Q: The target is the bacterial antirestriction protein ArdR.
Target sequence: MQFKKKIADEFRQNERPDLKGGVVVIFENEVSGWMNELRDPQHWEPGCVAIDENNKMWLAVGGNPYDGAMEWRKIPEARIARK
Starting antibody Fv, with each chain (H: heavy, L: light) numbered sequentially: VH: QVQLQESGPGLVKPSETLSLTCAVSGHSDIDGSLWGWIRQPPGRGLEWIGSILVDIIFPTNPSLKSRATISVDTSKNQFSLKLNSVTAADTAVYYCARALNRKDGLDYWGQGTLVTVSS VL: DIQLTQSPSFLSASVGDRVTIICRASQGIYIGLAWYQQKPGKAPKLLIYAASTLQSGVPSRFSGSGSGTEFTLTISSLQPEDFATYYCQQFQRSIYTFGQGTKVEIK

Predicted complex (target, then binder):
């Protein structure tokens, strides 16, 4: 959770500061890409996480690694517990 | 059938920006396909530069240290490569290519254009 | 990123020989691998994608196999026109790396 936020922030700040909004897509611990909005789960393998500028996250689920995922499923914010 | 044509200057001075354009013609589904740039230094192997889908941006090869930018112009049915701060190590044949889907391989290639970086 | 290593880097064979080229990935890439043929002065030509699917118009003597980290390209009966350099490329992760190439010489 925190590790994926750090990866996304580094991509936005260092690699592509020109890209505003949208979602950074991460697979395991590497950036796979960026989309202007959350869409097209079939472009991403299951297990990808999309993260927006407000730190909302979605998990790519269903499908298979070749055809891509079937849907984006929101990751509940309650899992980002404090203390 | 899809046809790809690279264009741009064949000679670029060190420290300047290399700029190439790939014109896409024929069966032109530019916003549905993956468009890539590849280079090949003389006598050496193929090196992936990066790719683009319309409104989906992928990381470029880390070996290029964020010097490469790929863009698409759907109104002109073209996509482009800019490579900043070039050195002699950037001398290569540059290819543009298409994959119908991200996982299907590059089924159409341009003929390639040699770019020489020299004083 | 994912490194692809081809074996061998060079080979010399006779017309009619069975030739096998291996591509090994540093991480699992499922079936996201393509094979290309490149002749001197020409752009690469796609032979195989998705590890084993033959591209339209490619002779049936070419075949691909494998998944995960190890993949093979096989030419069942080498022809004179198969003199070329062969490359694998992975398409599973967004830096779509190539192998270093295998040069095939015909005796």
């Amino acid at each position: 959770m925190q590790f994926k936020k750090k990866i996304a922030d580094e991509f936005r700040q260092n690699e592509r500061p020109d890209l505003k909004g949208g979602v950074v897509v991460i697979f395991e611990n590497e950036v796979s890409g960026w989309m202007n909005e959350l869409r097209d789960p079939q472009h991403w393998e299951p297990g990808c996480v999309a993260i927006d500028e407000n730190n909302k996250m979605w998990l790519a689920v269903g499908g298979n690694p070749y055809d891509g995922a079937m849907e984006w499923r929101k990751i509940p914010e309650a899992r980002i517990a404090r203390k | 059938q899809v046809q790809l044509q690279e264009s741009g200057p064949g000679l670029v001075k060190p420290s300047e920006t290399l700029s190439l354009t790939c014109a896409v013609s024929g069966h032109s589904d530019i916003d549905g396909s993956l468009w890539g740039w590849i280079r090949q230094p003389p006598g050496r192997g193929l090196e992936w530069i990066g790719s683009i889908l319309v409104d989906i941006i992928f990381p470029t090869n880390p070996s290029l240290k964020s010097r490469a930018t790929i863009s698409v112009d759907t109104s002109k049915n073209q996509f482009s490569l800019k490579l900043n701060s070039v050195t002699a190590a950037d001398t290569a044949v540059y290819y543009c290519a298409r994959a119908l889907n991200r996982k299907d391989g590059l089924d159409y290639w341009g003929q390639g254009t040699l770019v020489t970086v020299s004083s | 990123d994912i490194q692809l290593t081809q074996s061998p880097s060079f080979l010399s064979a006779s017309v009619g020989d069975r030739v096998t080229i291996i591509c090994r990935a540093s991480q699992g890439i499922y079936i996201g691998l393509a094979w290309y043929q490149q002749k001197p002065g020409k752009a690469p030509k796609l032979l195989i994608y998705a590890a084993s699917t033959l591209q339209s118009g490619v002779p049936s003597r070419f075949s691909g196999s494998g998944s995960g980290t190890e993949f093979t390209l096989t030419i069942s009966s080498l022809q004179p026109e198969d003199f070329a350099t062969y490359y694998c490329q992975q398409f599973q992760r967004s830096i779509y790396t190539f192998g270093q190439g295998t040069k095939v010489e015909i005796k």

A: All structures and binding effects here are computed, and only experiments could confirm them.

Q: Do R to N at position L:93 and S to P at position L:94 make this binder stickier?

A: No, it is predicted to be less sticky, so the starting design stays. L:R93 lies against the target's F27 and forms a salt bridge with E45, while the shorter, neutral asparagine finds no steady partner. Proline keeps the serine's contact with S32. The lost charge pair is a plausible cause, though the swaps come together.

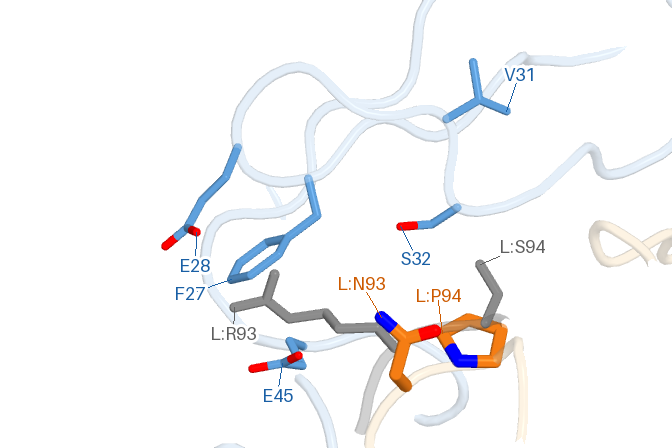
R to N at L:93 and S to P at L:94 near the target's F27, S32 and E45, with old side chains gray, new ones orange and target residues blue. Only one of the repeated predictions is pictured each time, with dashes for its possible hydrogen bonds; the text goes by what most predictions agree on, which may be fewer bonds.

Q: Weaker or stronger: the binder with P to E at position H:59?

A: Much weaker, by prediction, and it is dropped. Proline rests on the target's V31 and S32. Glutamate gains a backbone hydrogen bond with S32 but leaves V31 and brings its negative charge close to E15. That repulsion may contribute, as may losing proline's rigidity.

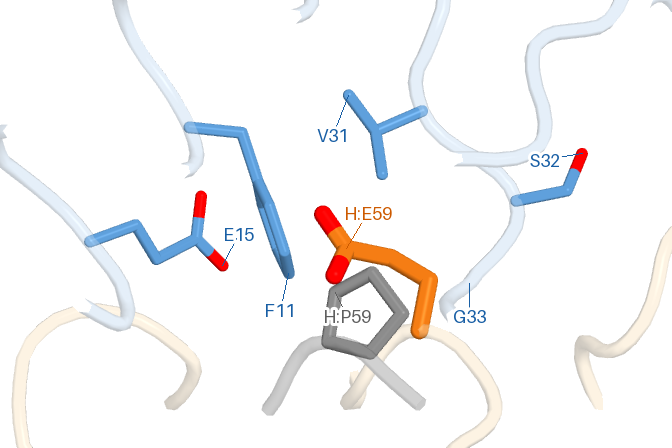
P to E at H:59 beside the target's E15, V31 and S32.

Q: Should K to H at position H:103 and S to I at position L:94 go into the affinity-maturation round?

A: No; they are predicted to undermine binding. H:K103, in CDR-H3, hydrogen-bonds to the backbone of the target's P65. Histidine gives that up, though it stays against Y66 and bonds to it through its own backbone. Isoleucine still touches S32. Lysine's reach may be missed, but neither swap is isolated.

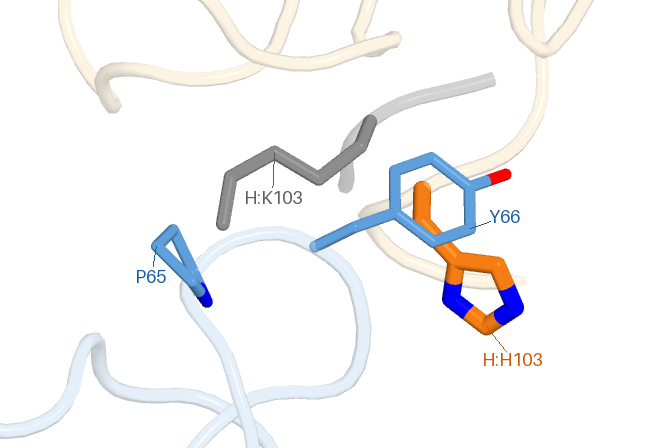
K to H at H:103 with the target's P65 and Y66.

Q: Do I to V at position H:57 and K to R at position H:103 make it stickier?

A: Yes, the prediction is stickier, and this becomes the best design so far. Like isoleucine, valine nestles against the target's L19 and W34 and pairs with the W34 backbone. Arginine, with more hydrogen-bond donors than lysine, reaches the backbone of Y66 as well as P65. That may help, but the gain belongs to the pair.

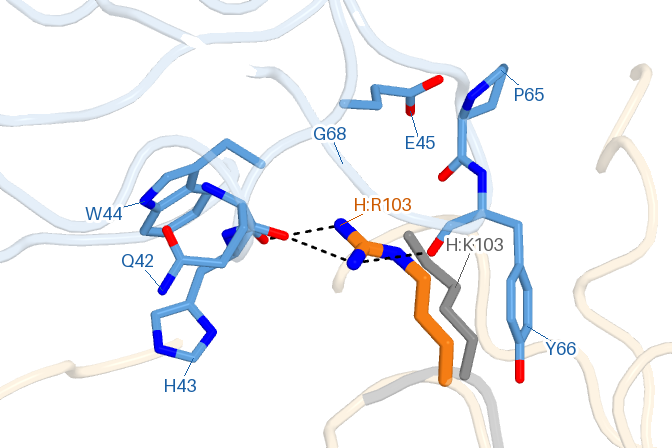
K to R at H:103 near the target's P65 and Y66.

Q: Weaker or stronger: the binder with D to G at position H:55?

A: Predicted stronger, so it is carried forward. Glycine keeps the backbone pairing with the target's N36, but loses aspartate's packing there and a backbone hydrogen bond to R39. The contacts don't explain the gain. Perhaps CDR-H2 benefits from a backbone shape that glycine adopts more easily.

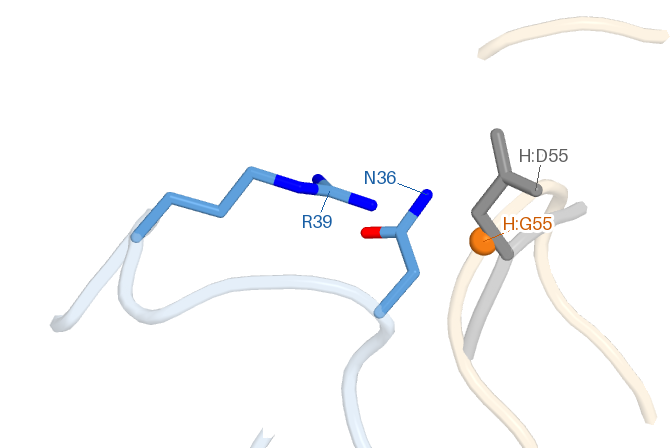
D to G at H:55 next to the target's N36 and R39.

Q: Should G to L at position H:55 go into the maturation round?

A: No; it is expected to weaken binding, so glycine stays. Leucine restores the packing on the target's N36 and the bond to R39. Acidic and hydrophobic side chains both trail glycine, which suggests that backbone freedom matters more here than added contact.

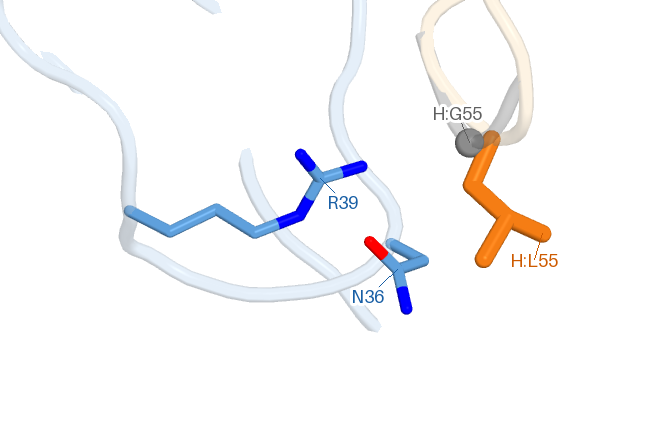
G to L at H:55 next to the target's N36 and R39.

Q: Do V to S at position H:57 and F to S at position H:58 make it stickier?

A: No, the mutant is modelled as far less sticky and is set aside. H:S57 keeps the backbone pairing but no longer packs against the target's L19 and W34. H:S58 loses phenylalanine's contact with W44 and only grazes S32 and G33. Small polar side chains probably leave this hydrophobic surface poorly covered.

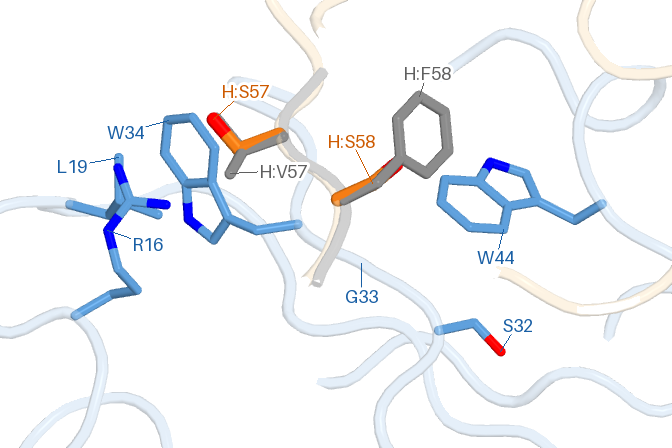
V to S at H:57 and F to S at H:58 by the target's L19, W34 and W44.

Q: Weaker or stronger: the binder with I to L at position L:31 and Y to Q at position L:49?

A: Neither, by prediction, and they are not kept. Leucine lies against the target's Y66 as isoleucine does. The framework residue L:Y49 only brushes Y66, so little seems lost when glutamine makes no lasting contact.

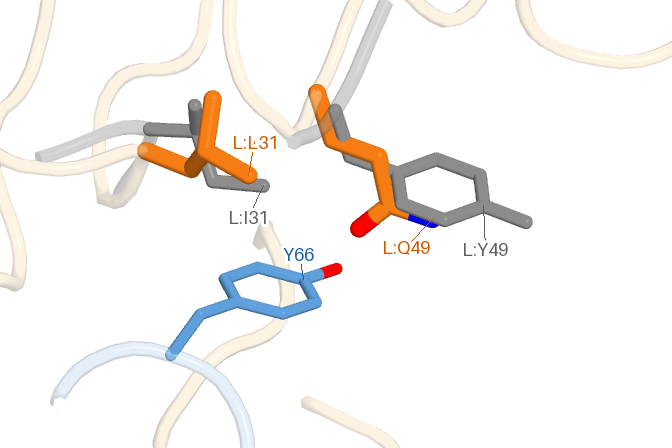
I to L at L:31 and Y to Q at L:49 around the target's Y66.

Q: Should R to K at position H:103 and G to A at position L:32 go into the round?

A: Optional; predicted binding is about the same, so they stay out. In the best design so far, arginine bonds to the target's backbone at Q42, H43, Y66 and D67, whereas lysine merely leans on Y66. Alanine adds packing on Y66, which glycine hardly reaches. Either the swaps offset each other or those bonds count for less than they appear to.

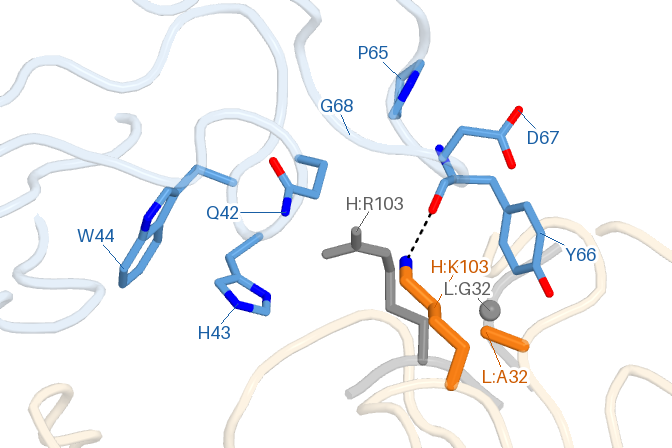
R to K at H:103 and G to A at L:32 near the target's Q42, H43, Y66 and D67.

Q: Do V to Y at position H:57 and G to Y at position L:32 make it stickier?

A: No, it is computed to be about equally sticky, and neither is adopted. H:Y57 keeps valine's contacts and extends to the target's F11 and R16. L:Y32 packs on Y66 and hydrogen-bonds to D67. Meanwhile H:I56 leaves H43 and H:P59 leaves V31, so the rings seem to fit at some cost elsewhere.

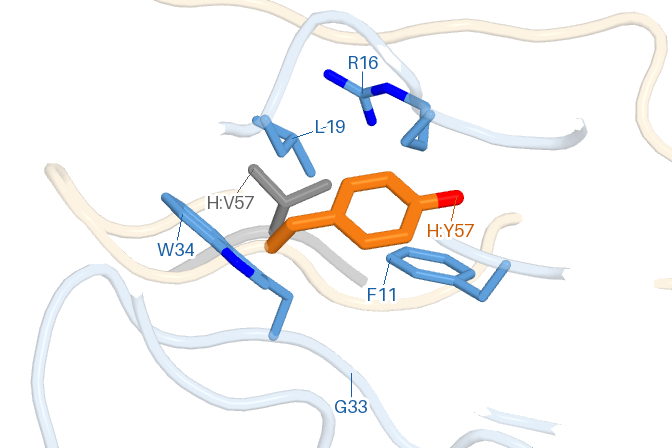
V to Y at H:57 among the target's F11, R16, L19 and W34.

Q: Weaker or stronger: the binder with L to I at position H:53 and G to A at position H:105?

A: Stronger in the prediction, making this the best design so far. Isoleucine touches the target's H43 as leucine does, and H:105 has no steady target contact either way. L:F91 gains packing on Y66, while H:R102 and H:R103 lose some hydrogen bonds. The contacts offer no clear reason, though branched isoleucine and less flexible alanine might steady their loops.

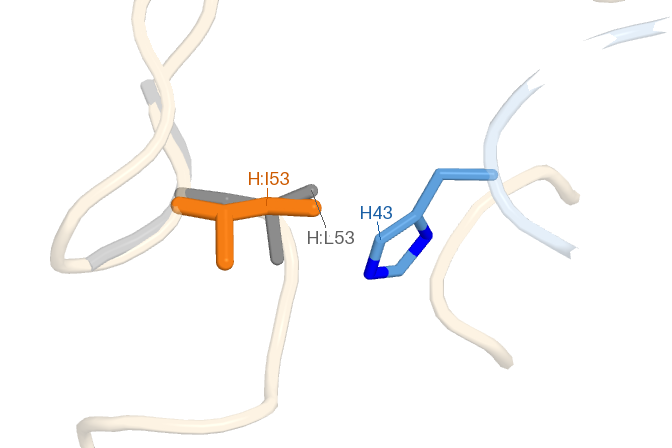
L to I at H:53 beside the target's H43.

Q: Should Y to P at position L:30 and G to R at position L:32 go into the round?

A: No; they are predicted to hurt binding. L:Y30 spreads across the target's N64, P65 and Y66, while proline reaches only Y66. Arginine packs on Y66 and forms a salt bridge with D67, but L:I31 and L:A50 lose touch with Y66. The new charge pair apparently cannot make up for the disturbed packing.

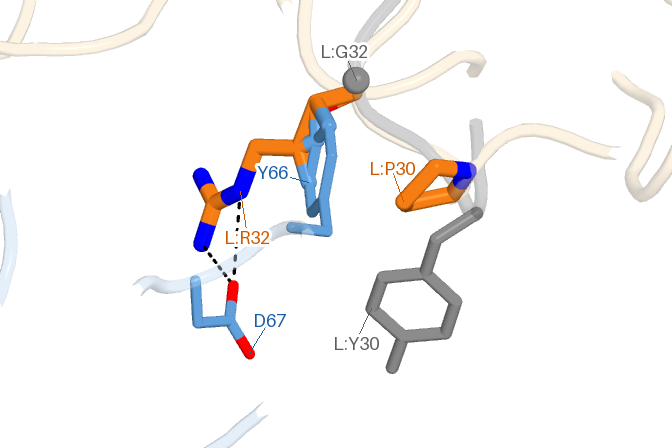
Y to P at L:30 and G to R at L:32 by the target's Y66 and D67, with the old binder laid onto the new pose.

Q: Do I to F at position H:56 and P to T at position H:59 make it stickier?

A: No, far less sticky by prediction, so both are dropped. H:I56 sits among the target's M35, R39, H43 and W44, and phenylalanine touches these plus D40. Threonine trades proline's packing on S32 for hydrogen bonds to the V31 and S32 backbone. The contacts alone don't account for the drop. The ring may crowd its site, or proline's shape may be needed, as the glutamate mutant also suggests.

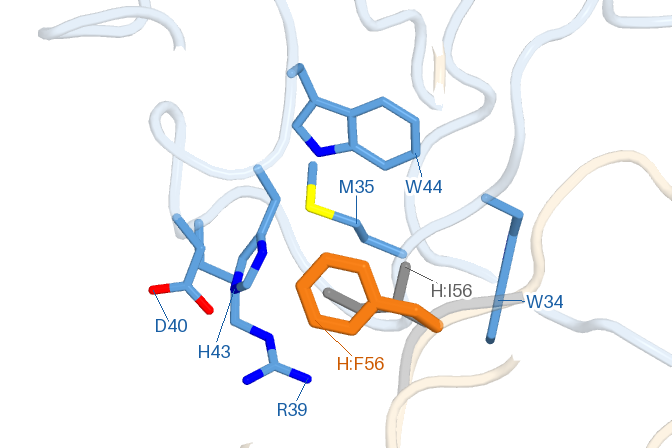
I to F at H:56 amid the target's M35, R39, D40, H43 and W44.

Q: Weaker or stronger: the binder with I to L at position H:53 and R to L at position H:103?

A: Predicted weaker, and it is not kept. H:53 contacts the target's H43 either way. Leucine at H:103 cannot donate arginine's hydrogen bonds to the H43 and P65 backbone, and scarcely meets H43. That site probably prefers a long donor, although undoing the H:53 swap may also cost something.

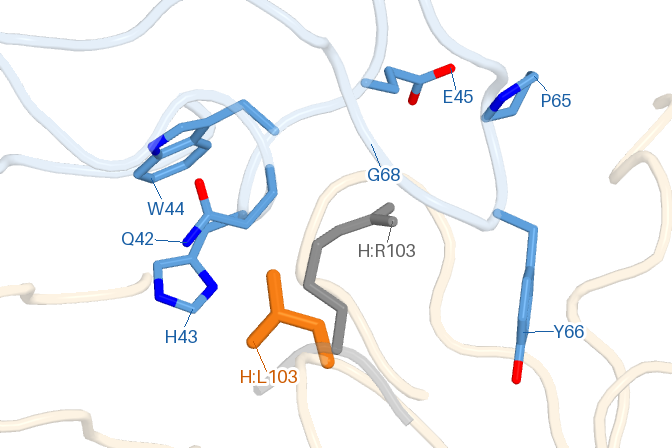
R to L at H:103 near the target's H43 and P65.

Q: Should R to N at position H:102 go into the round?

A: Optional; predicted binding hardly moves, and arginine stays. It forms a salt bridge with the target's D40 and lies along Q42 and H43, while asparagine only skims H43. These contacts seem dispensable, perhaps because water competes well for the charged groups.

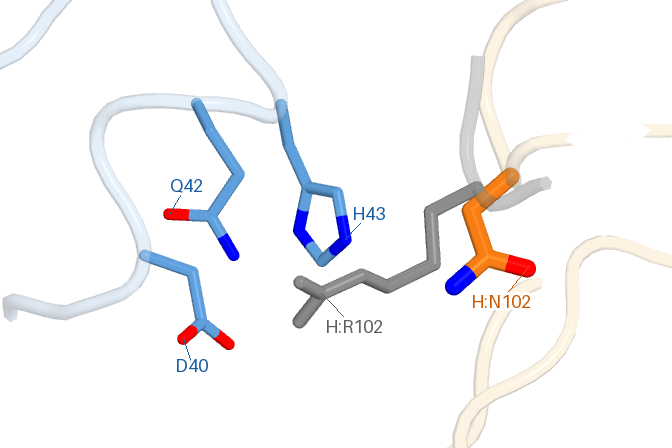
R to N at H:102 by the target's D40, Q42 and H43.

Q: Does R to K at position L:93 make it stickier?

A: No, about equally sticky as modelled, so nothing changes. Arginine forms a salt bridge with the target's E45. Lysine pairs with E28 instead, rests on F27 and keeps a backbone hydrogen bond to E45. Either positive side chain seems to suit this acidic patch.

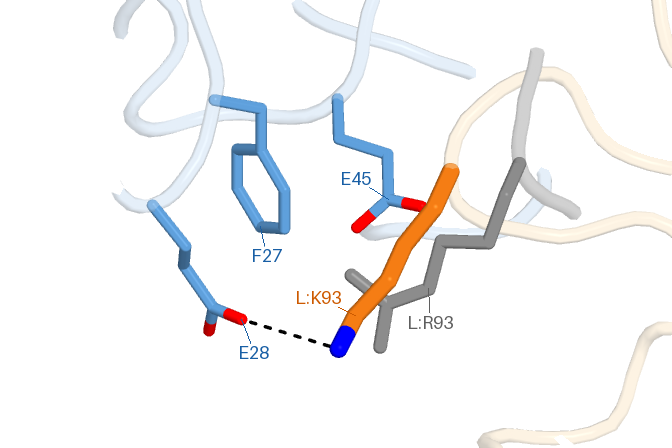
R to K at L:93 with the target's F27, E28 and E45.

Q: Weaker or stronger: the binder with I to Y at position L:31 and S to N at position L:94?

A: Neither, the prediction says, and they are left out. Tyrosine takes over isoleucine's packing on the target's Y66. Asparagine hydrogen-bonds to the backbone of H43, where serine bonds to that of S32. L:R93 also loses its salt bridge with E45 at no evident net cost, so that particular pairing may not be essential.

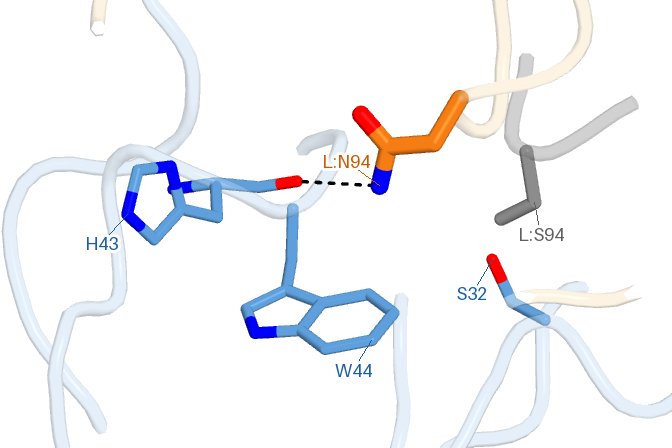
S to N at L:94 near the target's S32 and H43.

Q: Should V to P at position H:57 and Q to L at position L:92 go into the round?

A: No; they are predicted to undermine binding severely. Proline still touches the target's L19 and W34, but it has no backbone NH, and the pairing with W34 disappears. Leucine stays against P65 without glutamine's hydrogen bond to its backbone. Either loss could matter.

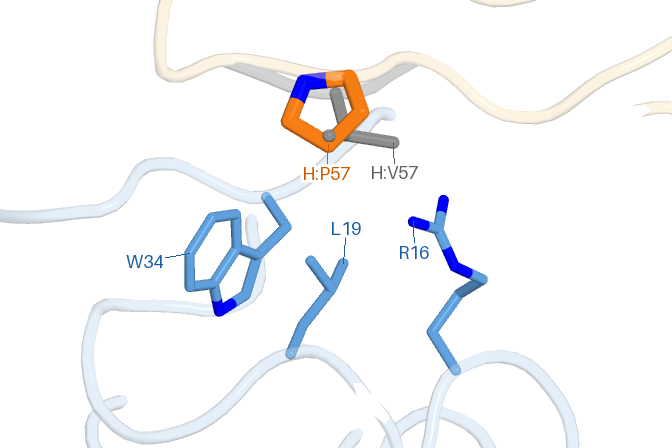
V to P at H:57 against the target's L19 and W34.

Q: Which design comes out best overall?

A: The one with L to I at H:53, D to G at H:55, I to V at H:57, K to R at H:103 and G to A at H:105, and an unchanged light chain. It is predicted to bind far better than the start, with a confidently modelled interface.
Its sequence: VH: QVQLQESGPGLVKPSETLSLTCAVSGHSDIDGSLWGWIRQPPGRGLEWIGSIIVGIVFPTNPSLKSRATISVDTSKNQFSLKLNSVTAADTAVYYCARALNRRDALDYWGQGTLVTVSS VL: DIQLTQSPSFLSASVGDRVTIICRASQGIYIGLAWYQQKPGKAPKLLIYAASTLQSGVPSRFSGSGSGTEFTLTISSLQPEDFATYYCQQFQRSIYTFGQGTKVEIK

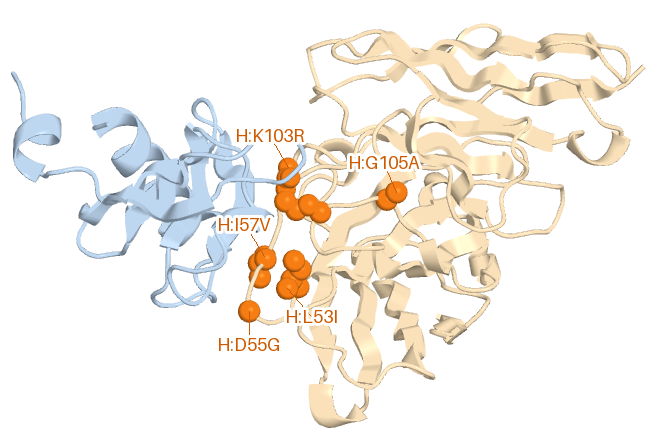
The whole final complex, with the target pale blue, the binder pale orange and side chains that differ from the start as orange spheres.

Q: What does this target want from a binder?

A: The predictions favor a CDR-H2 whose backbone pairs with the target's W34 and N36. That means glycine at H:55, isoleucine at H:56, a hydrophobic residue with a free backbone NH at H:57, phenylalanine at H:58 against W44, and proline at H:59.

Around the target's P65 and Y66, they favor a long, positive donor at H:103, hydrogen bonds from H:D104 and L:Q92, and packing from L:Y30 and L:31. A positive residue at L:93 suits E28 and E45, while H:102 and L:31 tolerate some change. H:I53 and H:A105 are worth keeping as a pair.

They argue against an acid at H:59, serines at H:57 and H:58, and probably proline at H:57 or L:30. Much of this rests on paired swaps, and extra contacts alone do not reliably improve predicted binding.